Student: Which surface of the target does this nanobody cover? The target is a DUF1795 domain-containing protein from Lapillicoccus.

Target sequence: MPTPVSFPSDLFPGPPSVHVVLPDGWAPVVVPGTVLAAGRLPGEDEPAGPVPTVEVRVETGEPGLDVAAPLAELRGSVAQRPGGVASDPFRASLGDLELVGTDLSWVEDGLGTVLQVHLLHVLPALVPGGPTRLVRLTGTCGGPRVREEYDALREVLSTATVTPWAAS

Starting nanobody: QVQLQESGGGLVQPGGSLRLSCAASGSDFIILDMGWYRQVPGKERELVATISEGGHVYFADSARGRFTISRGNAKNTVYLQMNNLKPEDTAVYYCWSLNHTILITYTWGQGTQVTVSS

Modelled complex:
């Protein structure tokens, strides 16, 4: 007997809705592997190079995934990079959404100091035994104005809202 | 590092046509959007046209209807077909690309001169 299977559904939920407000001088960019990405546009006489970037990714997780595991993996990964440092975990709120974050820094050839902020949230399964969704918001900046750009990234990320998919 | 090389500029009479080409080279990058800006000396660079990785195009008002933009099969080459050229189209045309490794990075070409004179 054939059994229909559908997406989206309670067992295979759709992606969350993500909203971010971009300030003047920023634009959305389609980046493979992200549900949403944006970067600051270069200034008129700005040399070629990196721009502050925000990205949102959503990954399917196993039933019962706890945010501590992906956070630990993330923080551990930076140790392999020159000068790699991860901050202690911190908490952040985006509307009603509670996230756990960490700041990563390292030295990247050709860029100098790179700062990267990660905010993680696990959306629970809609039904017992269903998948979780790991929502990862990332801001990345590098180069000589890295501290100014970090502040701008945090401001952009602070506008984010994430609304889980829900069946009607 | 991505490097961009423009070609196809030159002198043309009003009403004429030119086709600009831009080839991206380099490794370890995903090339996303590509496009063209132009600059008249003493003025700000202005957007002319863009084409996304997925093939969506945008044109500035001054170019809409007269210019077309396309991308090569490998997505590392972009072309700008400029028709019905006017003296106000005279400028240095810069190829531009967005690429991604750990963050968004943009690159400018060296520029190619387009001169439209009667």

Tutor: It covers several strands and their neighbouring loops, including a proline- and glycine-rich loop at target residues 42 to 51. CDR3 makes most of the starting contacts. Numbering is sequential along each chain, with no antibody scheme. All structures and outcomes here are computed, not measured. Each variant is compared with the reference, the best design up to that point.

Student: Take D33F, T50Y and I102R. Binder D33 in CDR1 and T50 in CDR2 have no steady contacts, while I102 in CDR3 lies against target E108, L111 and V114. Can you tell me whether these edits improve affinity?

Tutor: Yes, predicted affinity improves, and this becomes the reference. R102 forms a salt bridge with target E108, F33 rests on target V29, and Y50 grazes target A27 and L41. Charge pairing and added hydrophobic contact probably help, but the pose also shifts, so no single edit gets the credit.

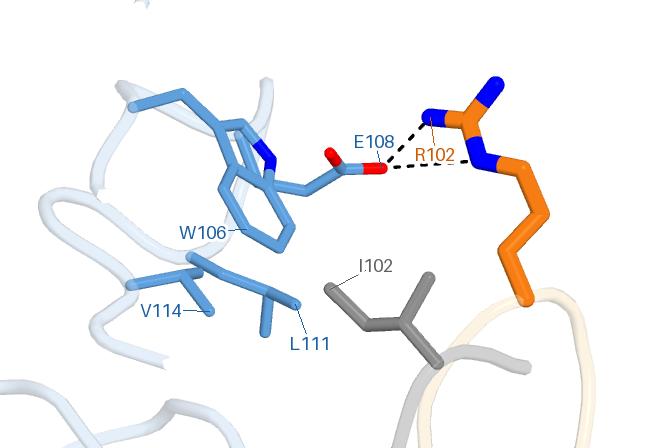
I102R beside target W106, E108, L111 and V114, with the old side chain gray, the new one orange and target residues blue. Each close-up shows one of several predicted models, with close polar atoms joined by dashes; the discussion ignores those that don't recur across predictions.

Student: Consider L103D, T105I and Y106M in CDR3. L103 touches target W106, E108 and V114, and T105 touches L111. Y106 contacts target L41, P42 and V51 and hydrogen-bonds to the R40 backbone. Do these edits damage binding?

Tutor: They do; predicted binding suffers badly, and no reliable pose emerges. One suspect is D103, which would bring a negative charge to a largely hydrophobic patch beside acidic target E108.

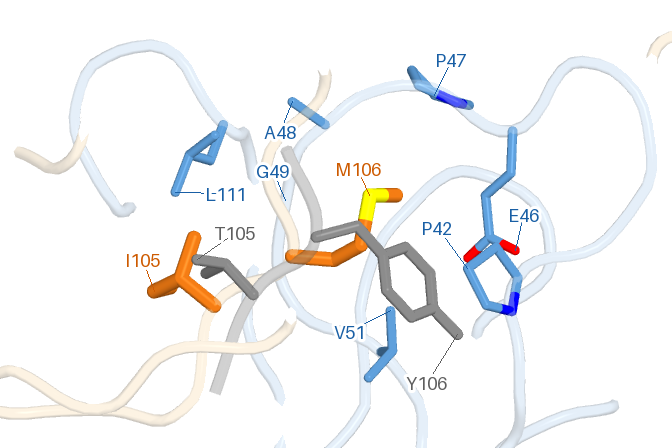
Y106M and T105I with target P42, E46 to G49, V51 and L111.

Student: What about L32I and I104H? L32 in CDR1 rests on target V29. I104 in CDR3 touches target V51 and T53, and shares a backbone hydrogen bond with V51. Stronger binder or weaker?

Tutor: Much weaker, by prediction, with no dependable placement. A bulky, polar histidine may fit poorly where the backbones meet, though the altered branching at 32 could also matter.

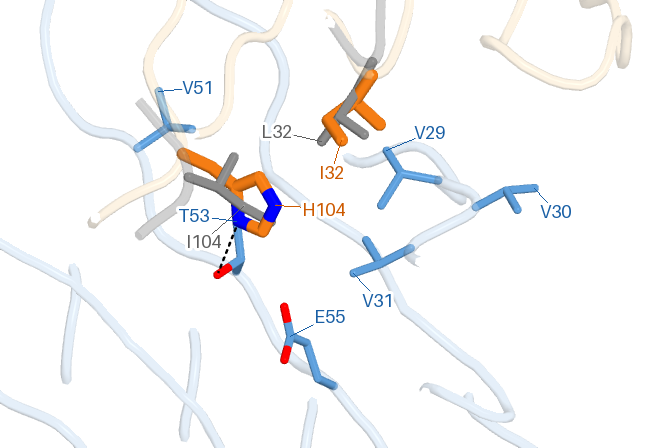
I104H and L32I with target V29 to V31, V51, T53 and E55.

Student: Statement: E53S with Y106L would impair recognition. Binder E53 in CDR2 has no steady contact, and Y106 lies on target L41, P42 and V51, bonding to the R40 backbone. True?

Tutor: Not true; predicted recognition improves greatly, making this the reference. L106 nestles against target P42, E46 and A48 and forms a backbone hydrogen bond with G49. Leucine may fit that loop better. S53 has no steady contact, though removing a negative charge could help against this acidic target.

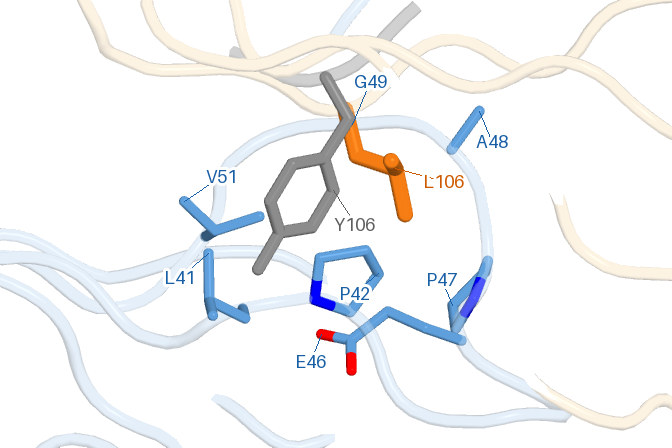
Y106L with target L41, P42, E46 to G49 and V51.

Student: Do L98Y, R102K and I104V, all in CDR3, improve affinity? L98 touches target L41, P42 and V51. R102 pairs with target E108, near the positive R81, and I104 sits on target V51 and T53.

Tutor: No, predicted affinity drops. K102 keeps the salt bridge, V104 keeps its partners, and Y98 adds a hydrogen bond to the target R40 backbone. However, binder I30 loses target P32 and binder F33 loses target L41. The larger ring at 98 may nudge CDR1 away.

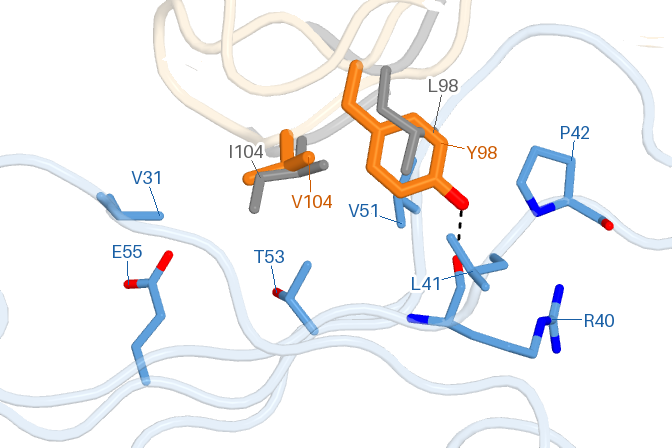
I104V and L98Y with target R40 to P42, V51 and T53.

Student: Assess whether Y50G, L98F and L103F damage binding. Binder Y50 leans on target L41, L98 on L41, P42 and V51, and L103 on E108 and V114.

Tutor: They do; modelled binding suffers greatly. F103 reaches further, adding target P50, W106, L111 and T140, and F98 adds R40, but G50 loses its contact. Touching more residues need not mean a better fit. Losing the tyrosine or crowding in two rings could be responsible.

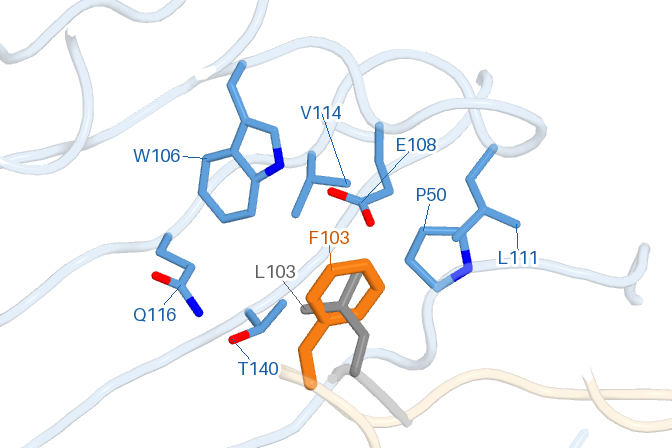
L103F with target P50, W106, E108, L111, V114 and T140.

Student: Would I30S, F33M and L106D give a stronger or weaker binder? In CDR1, I30 touches target P32, and F33 covers A27, V29 and L41. L106 sits against target P42, E46 and A48.

Tutor: Far weaker, in the prediction, and the pose is uncertain. The edits likely thin the hydrophobic contact in CDR1 while putting a negative charge beside target E46.

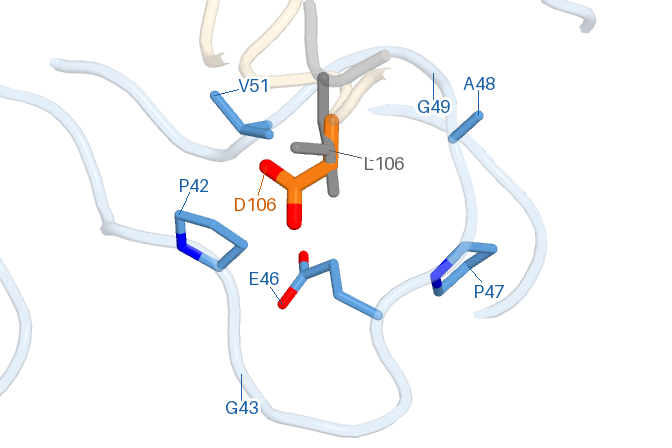
L106D, with the variant overlaid on the reference pose, near target P42, E46, A48 and G49.

Student: T105L with L106W would impair recognition: true or false? Binder T105 lies on target G49, P50 and L111, and L106 bonds to the G49 backbone while touching P42, E46 and A48.

Tutor: True, predicted recognition is severely impaired, with no trustworthy pose. Both replacements are larger, and may keep the CDR3 backbone from approaching the target loop.

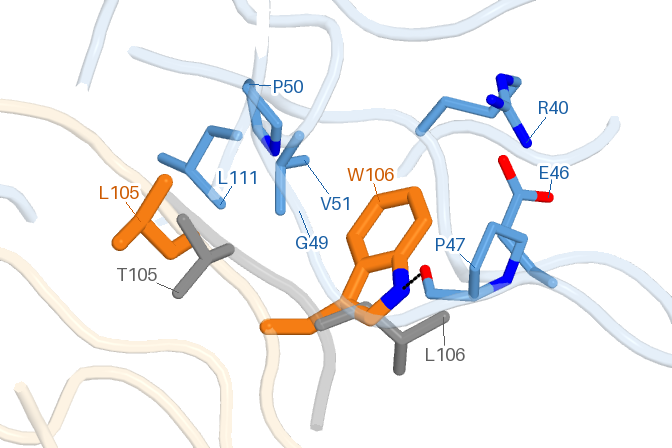
L106W and T105L with target E46, P47, G49 to V51 and L111.

Student: Do L103H, T105W and L106I improve affinity? Binder L103 touches target E108 and V114, T105 touches G49, P50 and L111, and L106 touches P42, E46 and A48.

Tutor: No, computed affinity drops steeply, and the binder finds no convincing position. Tryptophan may be too large at 105. Each variant enlarging that threonine has fared badly, although always alongside other edits.

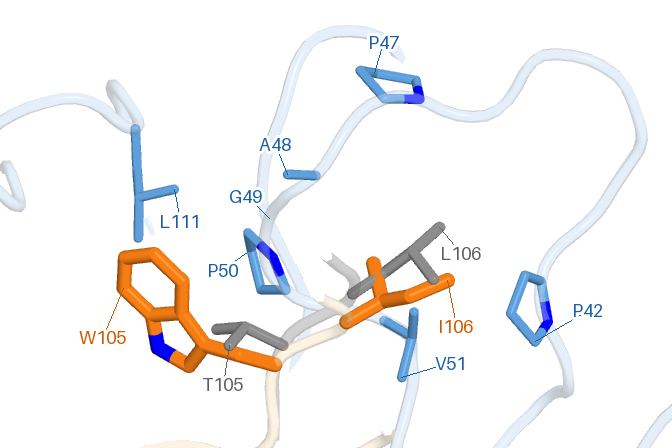
L106I and T105W with target P42, P47 to V51 and L111.

Student: Is binding damaged by L32E and F33N? Both binder residues rest on target V29, and F33 also reaches A27 and L41.

Tutor: It is; predicted binding suffers heavily, and no pose is credible. Charged and polar side chains are presumably poor covers for this hydrophobic patch.

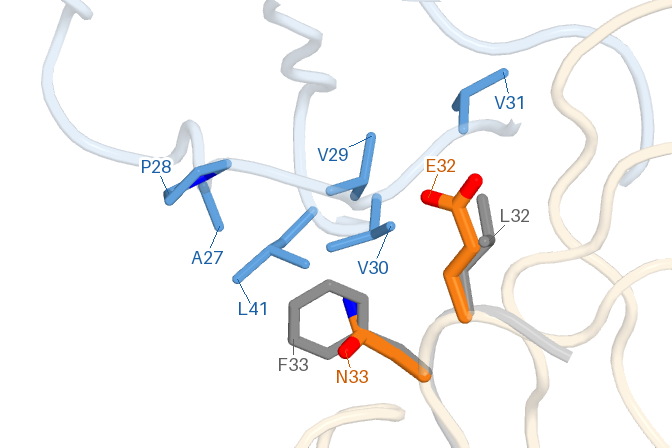
F33N and L32E, with the variant overlaid on the reference pose, near target A27 to V31 and L41.

Student: W96V comes alone. Binder W96, at the base of CDR3, touches only target P42. Stronger or weaker?

Tutor: Much weaker, as modelled. V96 has no steady target contact, and binder L98 loses target L41 and P42. This single edit shows that the tryptophan matters, probably both by covering the proline and by supporting nearby binder residues.

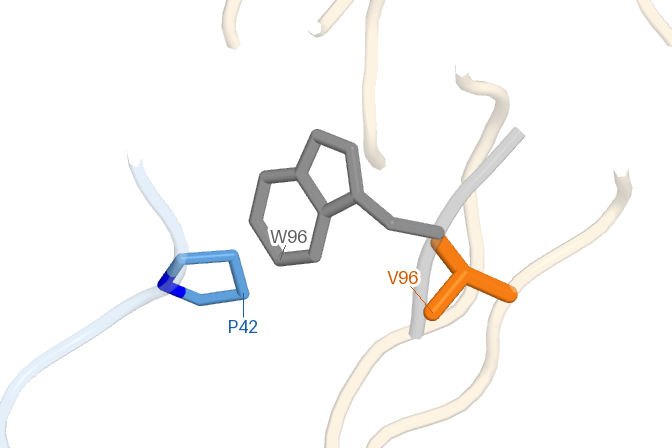
W96V beside target P42.

Student: Suppose I say H56N, L98I and I104A would impair recognition. Binder H56 in CDR2 has no steady contact. L98 touches target L41, P42 and V51, and I104 touches V51 and T53. True?

Tutor: Not true; predicted recognition improves, and this is the new reference. N56 has no steady contact either, I98 keeps only target V51, and A104 keeps just the backbone bond to V51. Elsewhere, binder S53 gains a hydrogen bond to the target V30 backbone, and binder H100 one to target E55. Less bulk at 104 may let the surfaces settle together, though that edit is not isolated.

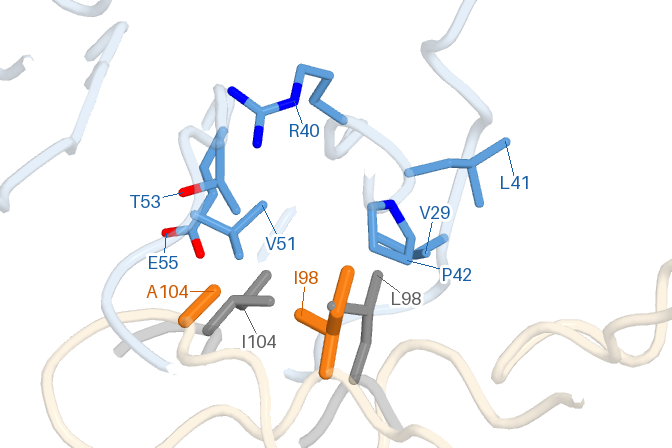
I104A and L98I with target L41, P42, V51 and T53.

Student: Can you tell me whether S52I, S53T and R102H improve affinity? In CDR2, S52 brushes target P28 and V29, and S53 bonds to the V30 backbone. R102 lies on target W106 and pairs with E108.

Tutor: No, predicted affinity falls. I52 only grazes target P28, T53 loses the backbone bond, and H102 trades the salt bridge for a hydrogen bond to target E108 while leaving W106. The weakened polar contacts plausibly explain it.

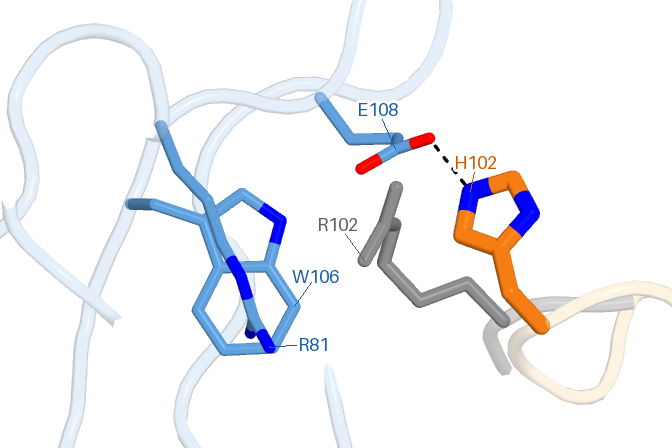
R102H with target R81, W106 and E108.

Student: Does N99A damage binding? Binder N99, in CDR3, has no steady target contact.

Tutor: It doesn't; predicted binding is about the same, and the reference stays. A99 makes no steady contact either, so this side chain seems to contribute little. Binder H100 loses its hydrogen bond to target E55 at no evident net cost.

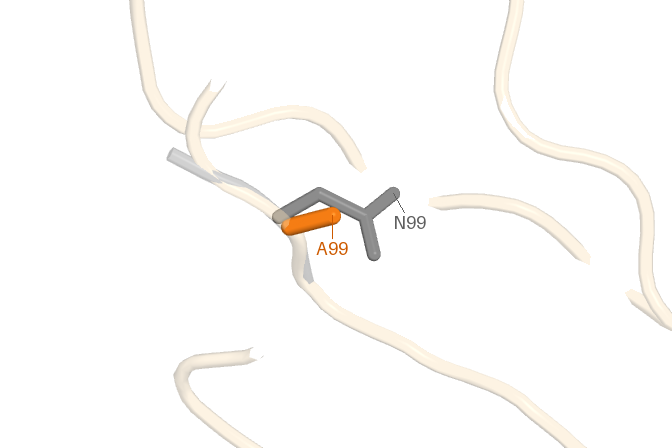
N99A, with no target residue close enough to be drawn.

Student: And H100L in CDR3? In the reference, H100 hydrogen-bonds to target E55. Would you call the result stronger or weaker?

Tutor: Stronger, by prediction, so it is carried forward. L100 gives up that bond and lies against target V31. Hydrophobic contact here appears to be worth more than a hydrogen bond that water could also supply.

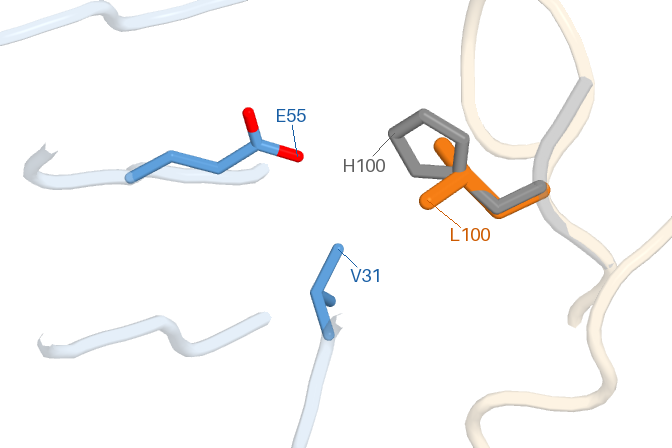
H100L with target V31 and E55.

Student: Which design comes out best overall?

Tutor: That one, carrying D33F, T50Y, E53S, H56N, L98I, H100L, I102R, I104A and Y106L. It is predicted to bind far better than the start, with a confidently modelled interface.

Final nanobody: QVQLQESGGGLVQPGGSLRLSCAASGSDFIILFMGWYRQVPGKERELVAYISSGGNVYFADSARGRFTISRGNAKNTVYLQMNNLKPEDTAVYYCWSINLTRLATLTWGQGTQVTVSS

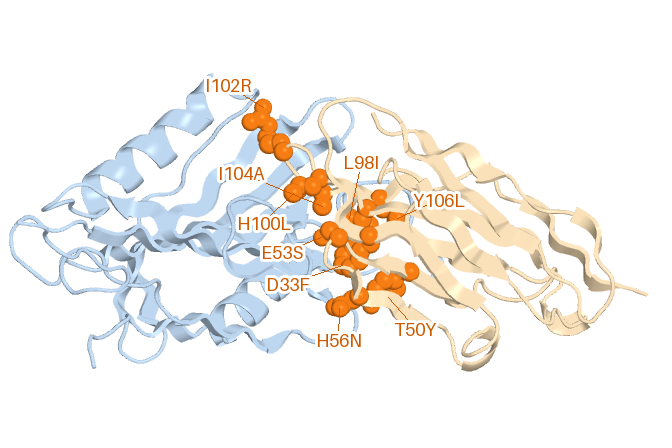
The final complex, with the target pale blue, the binder pale orange and the side chains that differ from the start as orange spheres.

Student: So what does this target want from a binder?

Tutor: The predictions favor hydrophobic cover for target A27 to P32 and L41, supplied by binder I30, L32, F33, Y50 and L100, with a small S53 bonding to the target V30 backbone. They favor tryptophan at binder 96 against target P42, and arginine at 102 to pair with target E108.

They also favor a compact CDR3 stretch from 103 to 106: leucine against target L111 and V114, then alanine, threonine and leucine, with backbone bonds to target V51 and G49. Binder 98 seems to prefer an aliphatic side chain.

What they disfavor is shrinking W96 to valine, polar replacements in the CDR1 patch, aspartate at 103 or 106, aromatic rings at 98, and added bulk at 103 to 106. The single edits at 96 and 100 give the clearest evidence; the other preferences are inferred from edits made together.